Designing a minibinder against a DUF3253 domain-containing protein

The target is a DUF3253 domain-containing protein, with the sequence: MALHRFEKGELGHWLRIVADNCEPGAAQTEVPAHVAQALETLRCIQAGADGRWLITDKGKLALRMEEPGAIHLR

The starting binder is: SSRDKEELLGKLSREDLREIARIIIEMMKAGEEDVEKIKRAVIRRFPRLSEKDLRILDLALENLIEWLLVTGGAELYSEEDVMRMFKNAVRGLQ

Predicted structure:
């Protein structure tokens, strides 16, 4: 397949946004539907009771995998 | 435990890490999309590892390969990227 599904780091970028959205008092940033679908398929996010995306433990591991070494995840 | 993860990583030379990354990238470039097949190809190259080490390797590889397959990995990530991501996958296991 000549076309890749995502740019390098794109899924990680949005997964970090989902993680940030989960923090108490955090501003909520919308995640594009096609990205959310991929992350949900990977089970890195799941829908909460109110329809918000929540990061899973698997999602936290994915964020760790994408780290360039020095970036700290919250 | 963190000690167990670092123990595994201490047993894998830089050349071992490159071998892991190369197998993953080459199989994905060849069109392989079966996580188990790629994982098994890597694991069979390390028969010297203890059962504890192999369990950690298995979980880290599963998560790494799955992530790479969805993101289009073989076209996006260099061998060096995958080596780094592998180490991060080991260290990030719960």

All structures here are models, and every effect on binding is a computed estimate that no experiment has tested.

What happens when binder V70, which rests against target L42, undergoes the change V70M? Predicted binding is stronger, and the variant becomes the parent sequence, the best design so far. Methionine keeps L42 and reaches target H4, F6, L11, A38 and T41, so its flexible chain probably helps by covering more of this largely nonpolar patch.

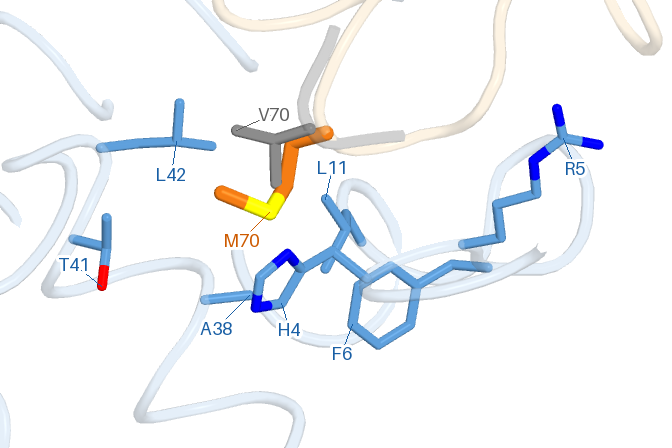
V70M near target H4, R5, F6, L11, A38, T41 and L42, with the old side chain gray, the new one orange and target residues blue. Dashes in these pictures mark polar contacts in a single prediction; the description keeps to bonds found in a majority of the models.

How does the binder fare with M70A, L76N and K87V? M70 covers that patch, L76 lies against target E7 and K8, and K87 has no lasting partner. The variant ranks higher and becomes the parent sequence. A70 keeps only L42, N76 keeps K8, and V87 grazes target I71. Binder R84 and M85 gain contact with target I71 and M65, respectively. These gains may offset the lost methionine contacts, though no single change can be credited.

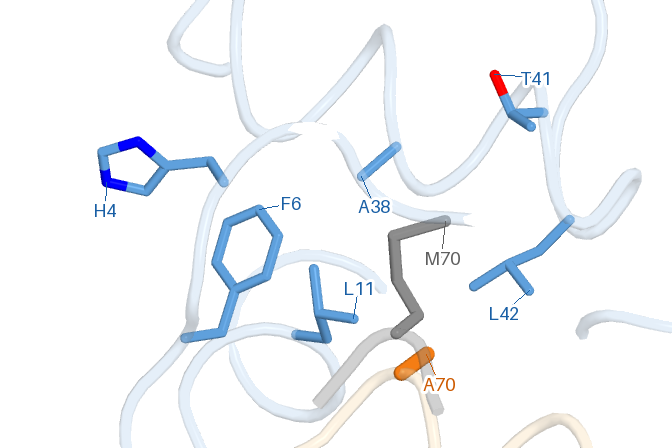
M70A beside target H4, F6, L11, A38, T41 and L42.

What does G92E do, where the binder's glycine only brushes target L61 and R64? Predicted binding is much weaker. The glutamate contacts both and forms a salt bridge with R64, but binder N88 loses its packing on R64, and binder R84 loses target I71. A larger side chain here may displace the binder's last helix, costing more than the charge pair returns.

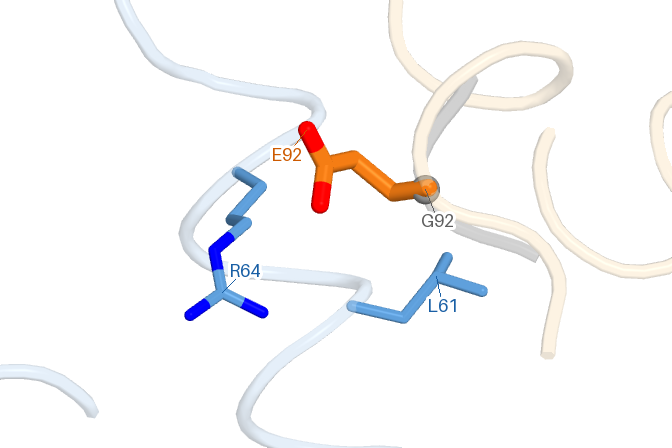
G92E with target L61 and R64.

Next, what of M85V, N88D and R91Q? Binder M85 touches target M65, and R91 skims target R64 and L73. Binder N88 lies against target R64 and M65 and hydrogen-bonds to the backbone of R64 and E67. The variant badly underperforms in silico, and the model cannot place it reliably. N88D is a plausible cause, since aspartate cannot donate hydrogen bonds to backbone carbonyls as asparagine can.

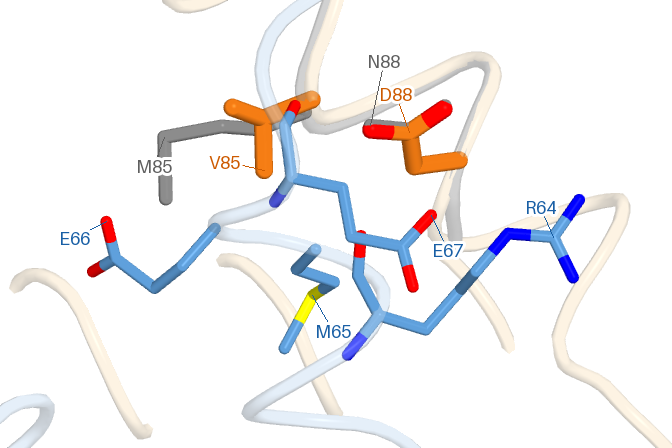
N88D and M85V overlaid on the parent's pose, near target R64, M65, E66 and E67.

Where do G10R, R14K, N63D and L93F leave the binder? G10 has no stable contact, R14 grazes target I71, and N63 and L93 meet target L61, the latter faintly. The design ranks far lower. R10 and F93 find no partner, K14 brushes target L73, and D63 stays on L61. Binder W67 loses target G12 and L15, and binder M85 loses target M65, suggesting that the hydrophobic center fits less well.

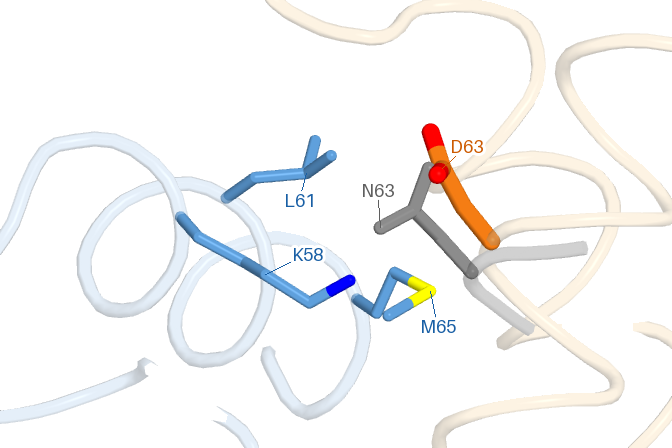
N63D near target K58, L61 and M65.

How do L64K, N76H, R84K and V87L compare with the parent sequence? Binder L64 sits on target M65, N76 on target K8, and V87 lightly on target I71. Binder R84 hydrogen-bonds to the target's E67 backbone and lies along P68, G69 and I71. Predicted binding is far weaker, with no dependable bound arrangement. Charging the nonpolar contact at 64 or losing arginine's broad bonding group at 84 could each contribute.

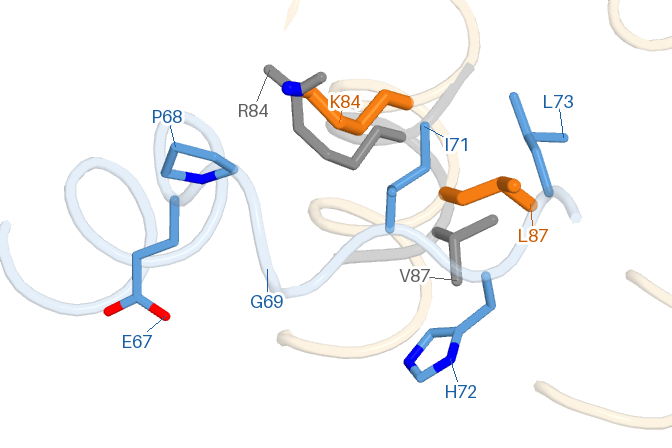
R84K and V87L beside target E67, P68, G69, I71, H72 and L73.

What follows from G10A alone, at a binder position with no lasting target contact? The ranking is essentially unchanged, and the parent sequence stays. Alanine also finds no partner, so the added methyl group probably lies outside the interface.

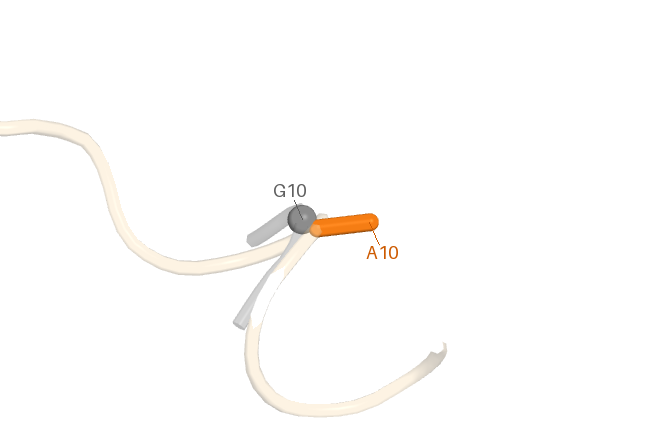
G10A, with no target residue close enough to draw.

What is the effect of R14E, E80Y and A89E? Binder R14 and E80 only skim target I71, while A89 sits against target M65. The variant ranks much lower, and its placement on the target is uncertain. A89E may push a charge against nonpolar M65, where shedding water is costly, although the other changes could share the blame.

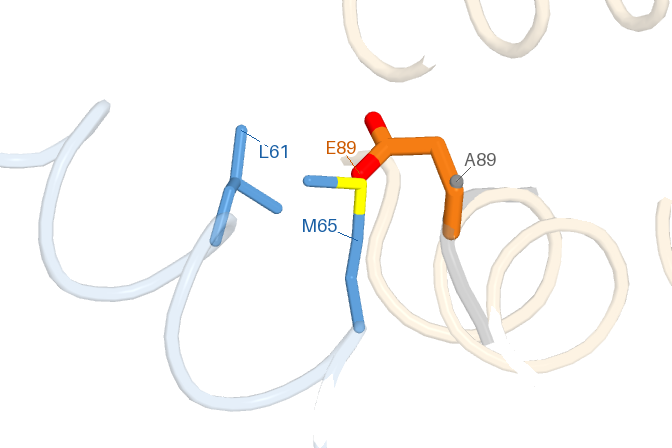
A89E near target L61 and M65.

How does the binder respond to I25L, E33R, T71S and E75R? I25 and E75 lack stable contacts, E33 grazes target R5, and T71 rests on target L11. This variant outperforms the parent sequence in silico and replaces it. L25 and R33 have no steady partners, and S71 brushes target F6, E7 and L11. R75 lies against target R5 despite their like charges and hydrogen-bonds to the F6 backbone. Binder N76 gains contact with target E7, and Y77 bonds to the target's G9 backbone. A closer fit between the two loops is a likely explanation.

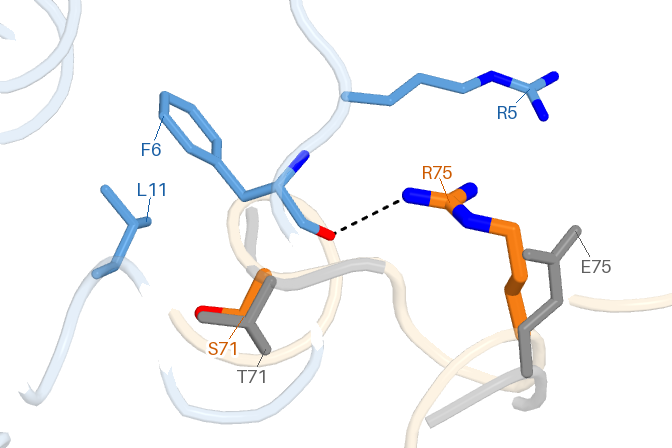
T71S and E75R with target R5, F6 and L11.

What comes of L17R, Y77D and M83L? Binder L17 touches target L73, and M83 touches target I71. Binder Y77 lies on target K8 and hydrogen-bonds to target E66 and the G9 backbone. Predicted binding is weaker. R17 loses its partner, L83 only grazes I71, and D77 makes a salt bridge with K8. Binder R75 and N76 also lose loop contacts. The new charge pair apparently cannot make up for the lost packing and hydrogen bonds.

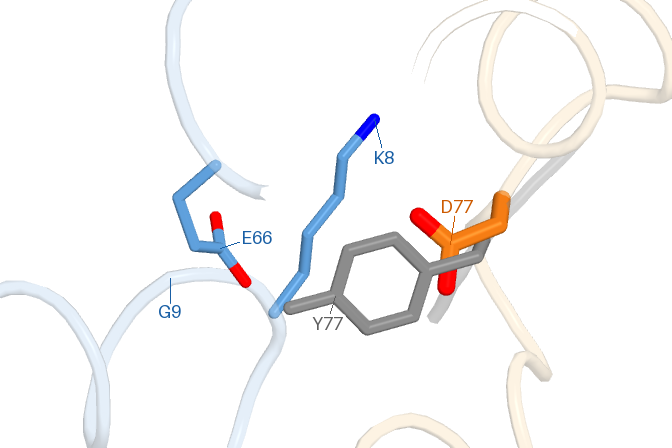
Y77D beside target K8, G9 and E66.

What about R75E, N76L and V87M? Binder R75 meets target R5, N76 meets target E7 and K8, and both bond to the target's F6 backbone. Binder V87 skims target I71 and L73. The design ranks lower. E75 forms a salt bridge with R5, L76 holds K8, and M87 settles on I71 and L73. However, the F6 bonds vanish, as do those from binder Y77 and R91 to the target's G9 and H72 backbone. Such bonds may matter more here than matched charges.

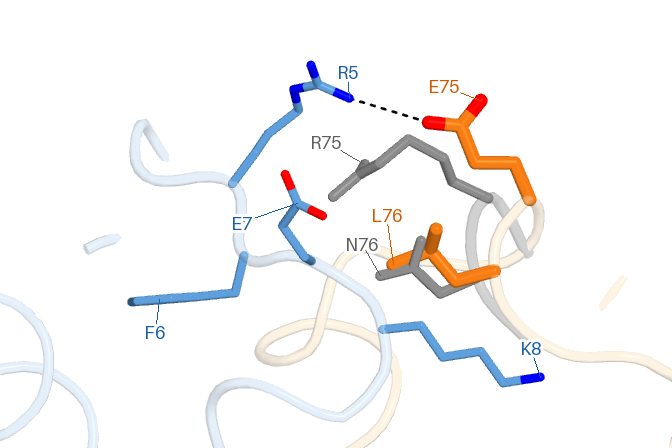
N76L and R75E near target R5, F6, E7 and K8.

Where does a variant with G10A, P47Q, L59A and N63A rank? Of the original binder residues, only N63 has a steady partner, target L61. It ranks about level with the parent sequence, which is retained. A63 still touches L61, and the other new residues stay clear of the target, suggesting that asparagine's amide is dispensable at 63.

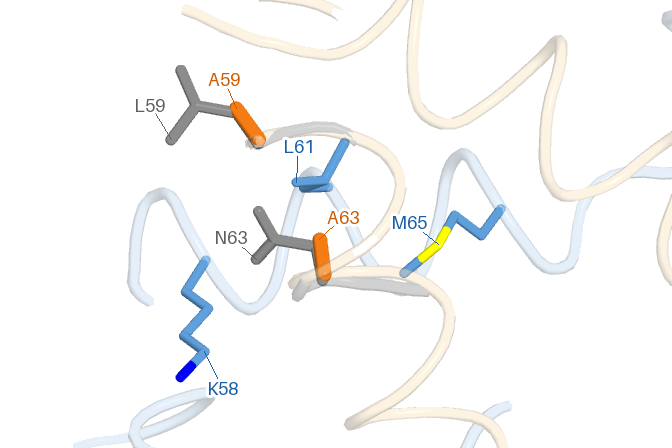
N63A and L59A near target K58, L61 and M65.

How do L25I, K29R, R91K and G92S affect the binder? L25 and K29 have no lasting contacts, R91 hydrogen-bonds to the target's H72 backbone, and G92 brushes target L61 and R64. The variant underperforms in silico. I25, R29 and K91 have no stable partners. S92 presses on R64, and binder N88 loses its packing there, as it does with G92E. Crowding at 92 and the missing H72 bond are both plausible costs.

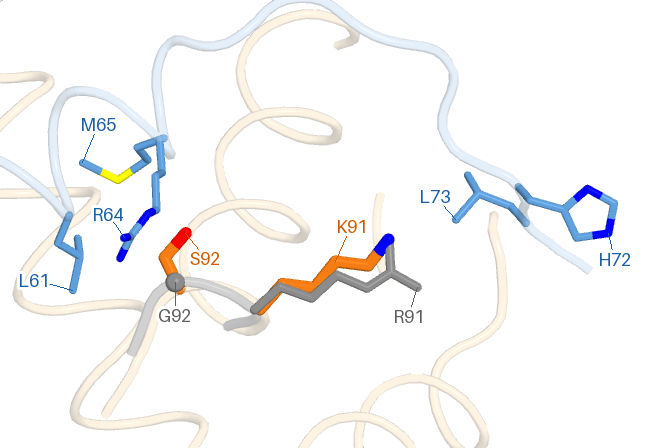
G92S and R91K with target L61, R64, M65, H72 and L73.

What results from L64P, E66F and E80Q? Binder L64 contacts target M65, binder E66 forms a salt bridge with target K58, and binder E80 grazes target I71. Predicted binding is much weaker, and no trustworthy complex emerges. Proline probably distorts the helix carrying binder W67, while phenylalanine cannot pair with K58's charge.

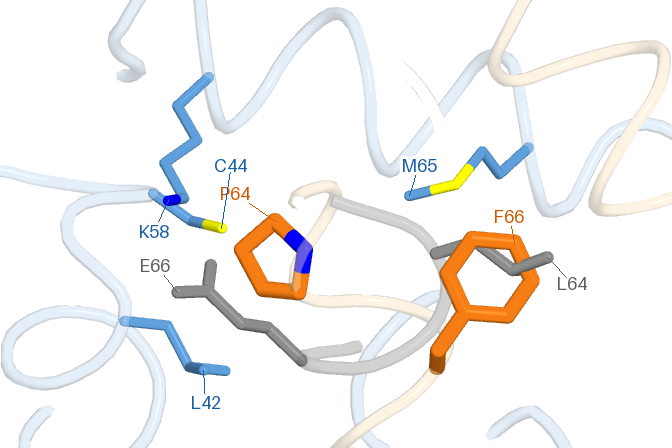
L64P and E66F overlaid on the parent's pose, near target L42, C44, K58 and M65.

How does the set R75Y, M83I, A89V and R91W perform? Binder R75 engages target R5 and F6, M83 touches target I71, A89 touches target M65, and R91 bonds to the target's H72 backbone. It ranks lower. Y75 only brushes R5, I83 skims target L73, and W91 rests on H72. V89 reaches target L61 as well as M65, but binder N88 loses its packing on M65. The added nonpolar contact seems a poor trade for the arginines' hydrogen bonds.

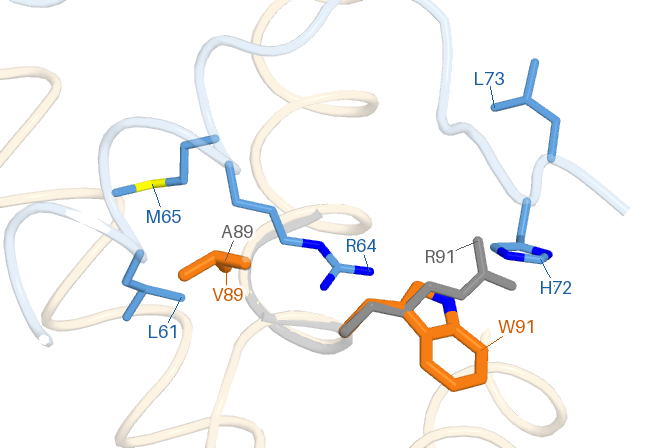
A89V and R91W beside target L61, R64, M65, H72 and L73.

What do L17I, E66D, A70L and D81Q bring? Binder L17 touches target L73 and A70 touches target L42, while binder E66 and D81 form salt bridges with target K58 and K8, respectively. Predicted binding is weaker. I17 and D66 keep their partners, and L70 adds target L11 and A38. Q81 loses the salt bridge, binder Y77 slips off K8, and binder W67 loses L42. Because methionine does well at 70 earlier, size alone is an unlikely cause, and the looser hold on K8 may matter more.

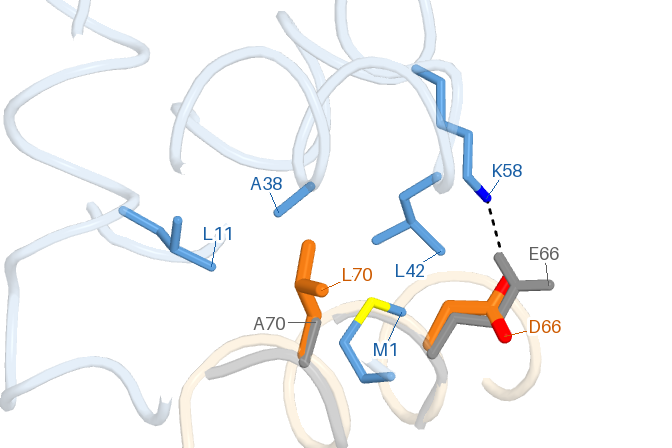
A70L and E66D near target M1, L11, A38, L42 and K58.

What happens with N63F alone, where the binder's asparagine rests on target L61? The variant underperforms in silico. Phenylalanine spreads over target C44, K58, L61, A62 and M65, so the contacts do not explain the decline. Since a variant with alanine here holds level, the ring may simply be too bulky.

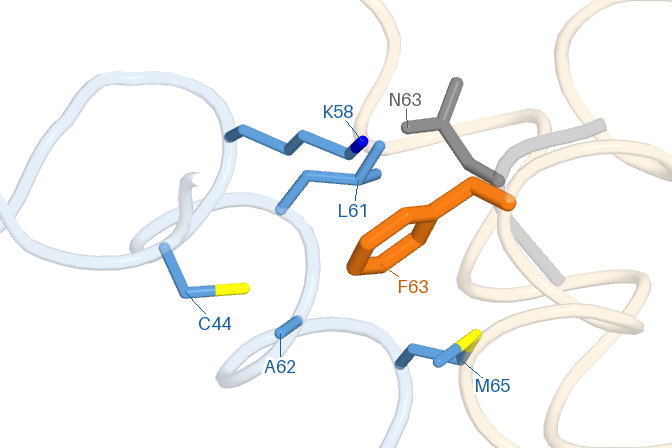
N63F with target C44, K58, L61, A62 and M65.

How do L64I, A70R and N88V fare together? Binder L64 touches target M65, A70 touches target L42, and N88 bonds to the target's R64 and E67 backbone. The design ranks lower. I64 and R70 keep their partners, and V88 lies on R64 and M65 without the hydrogen bonds. Binder R75 and N76 also lose loop contacts. The missing bonds and a charge beside nonpolar L42 are both possible reasons.

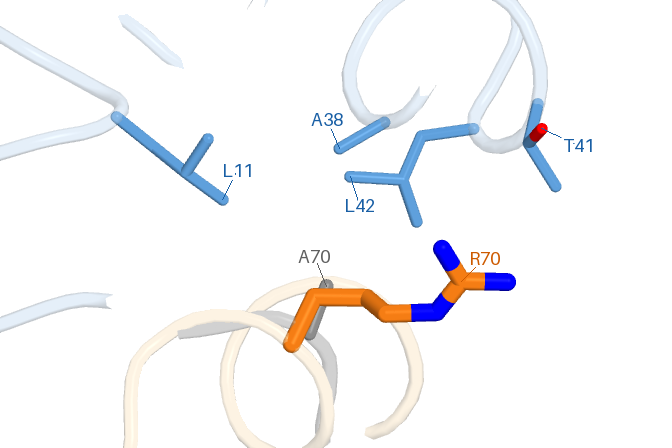
A70R near target L11, A38, T41 and L42.

The best design overall comes from the trial of I25L, E33R, T71S and E75R, and also carries A70, N76 and V87 from earlier. It ranks far above the starting binder, and its interface is modeled with confidence. Its sequence is: SSRDKEELLGKLSREDLREIARIILEMMKAGERDVEKIKRAVIRRFPRLSEKDLRILDLALENLIEWLLASGGARNYSEEDVMRMFVNAVRGLQ

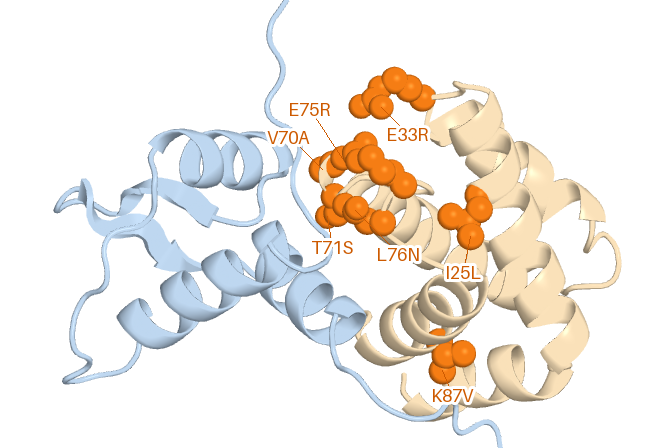
The whole final complex, with the target pale blue, the binder pale orange and side chains that differ from the start as orange spheres.

The predictions favor a hydrophobic center ringed by polar contacts. Binder W67, never varied here, fills the site lined by target L11, G12, L15, L39, L42, C44, A62, M65 and E66. Nonpolar binder L64, M85 and A89 cover target M65, while L17 and M83 meet target L73 and I71. Binder position 70 accommodates methionine or alanine against target L42.

Around this center, the models favor side chains that hydrogen-bond to the target's backbone: binder R75, N76 and Y77 at the loop around F6 and G9, and R84, N88 and R91 along the stretch from R64 to H72. Acidic residues at binder 66 and 81 pair with target K58 and K8. Many of these preferences are inferred from grouped changes and are therefore tentative.

The predictions argue against bulk at binder 63, replacing glycine at 92, charges facing target M65, and proline in the helix bearing W67. They also discourage giving up backbone hydrogen bonds for a new salt bridge or extra nonpolar contact.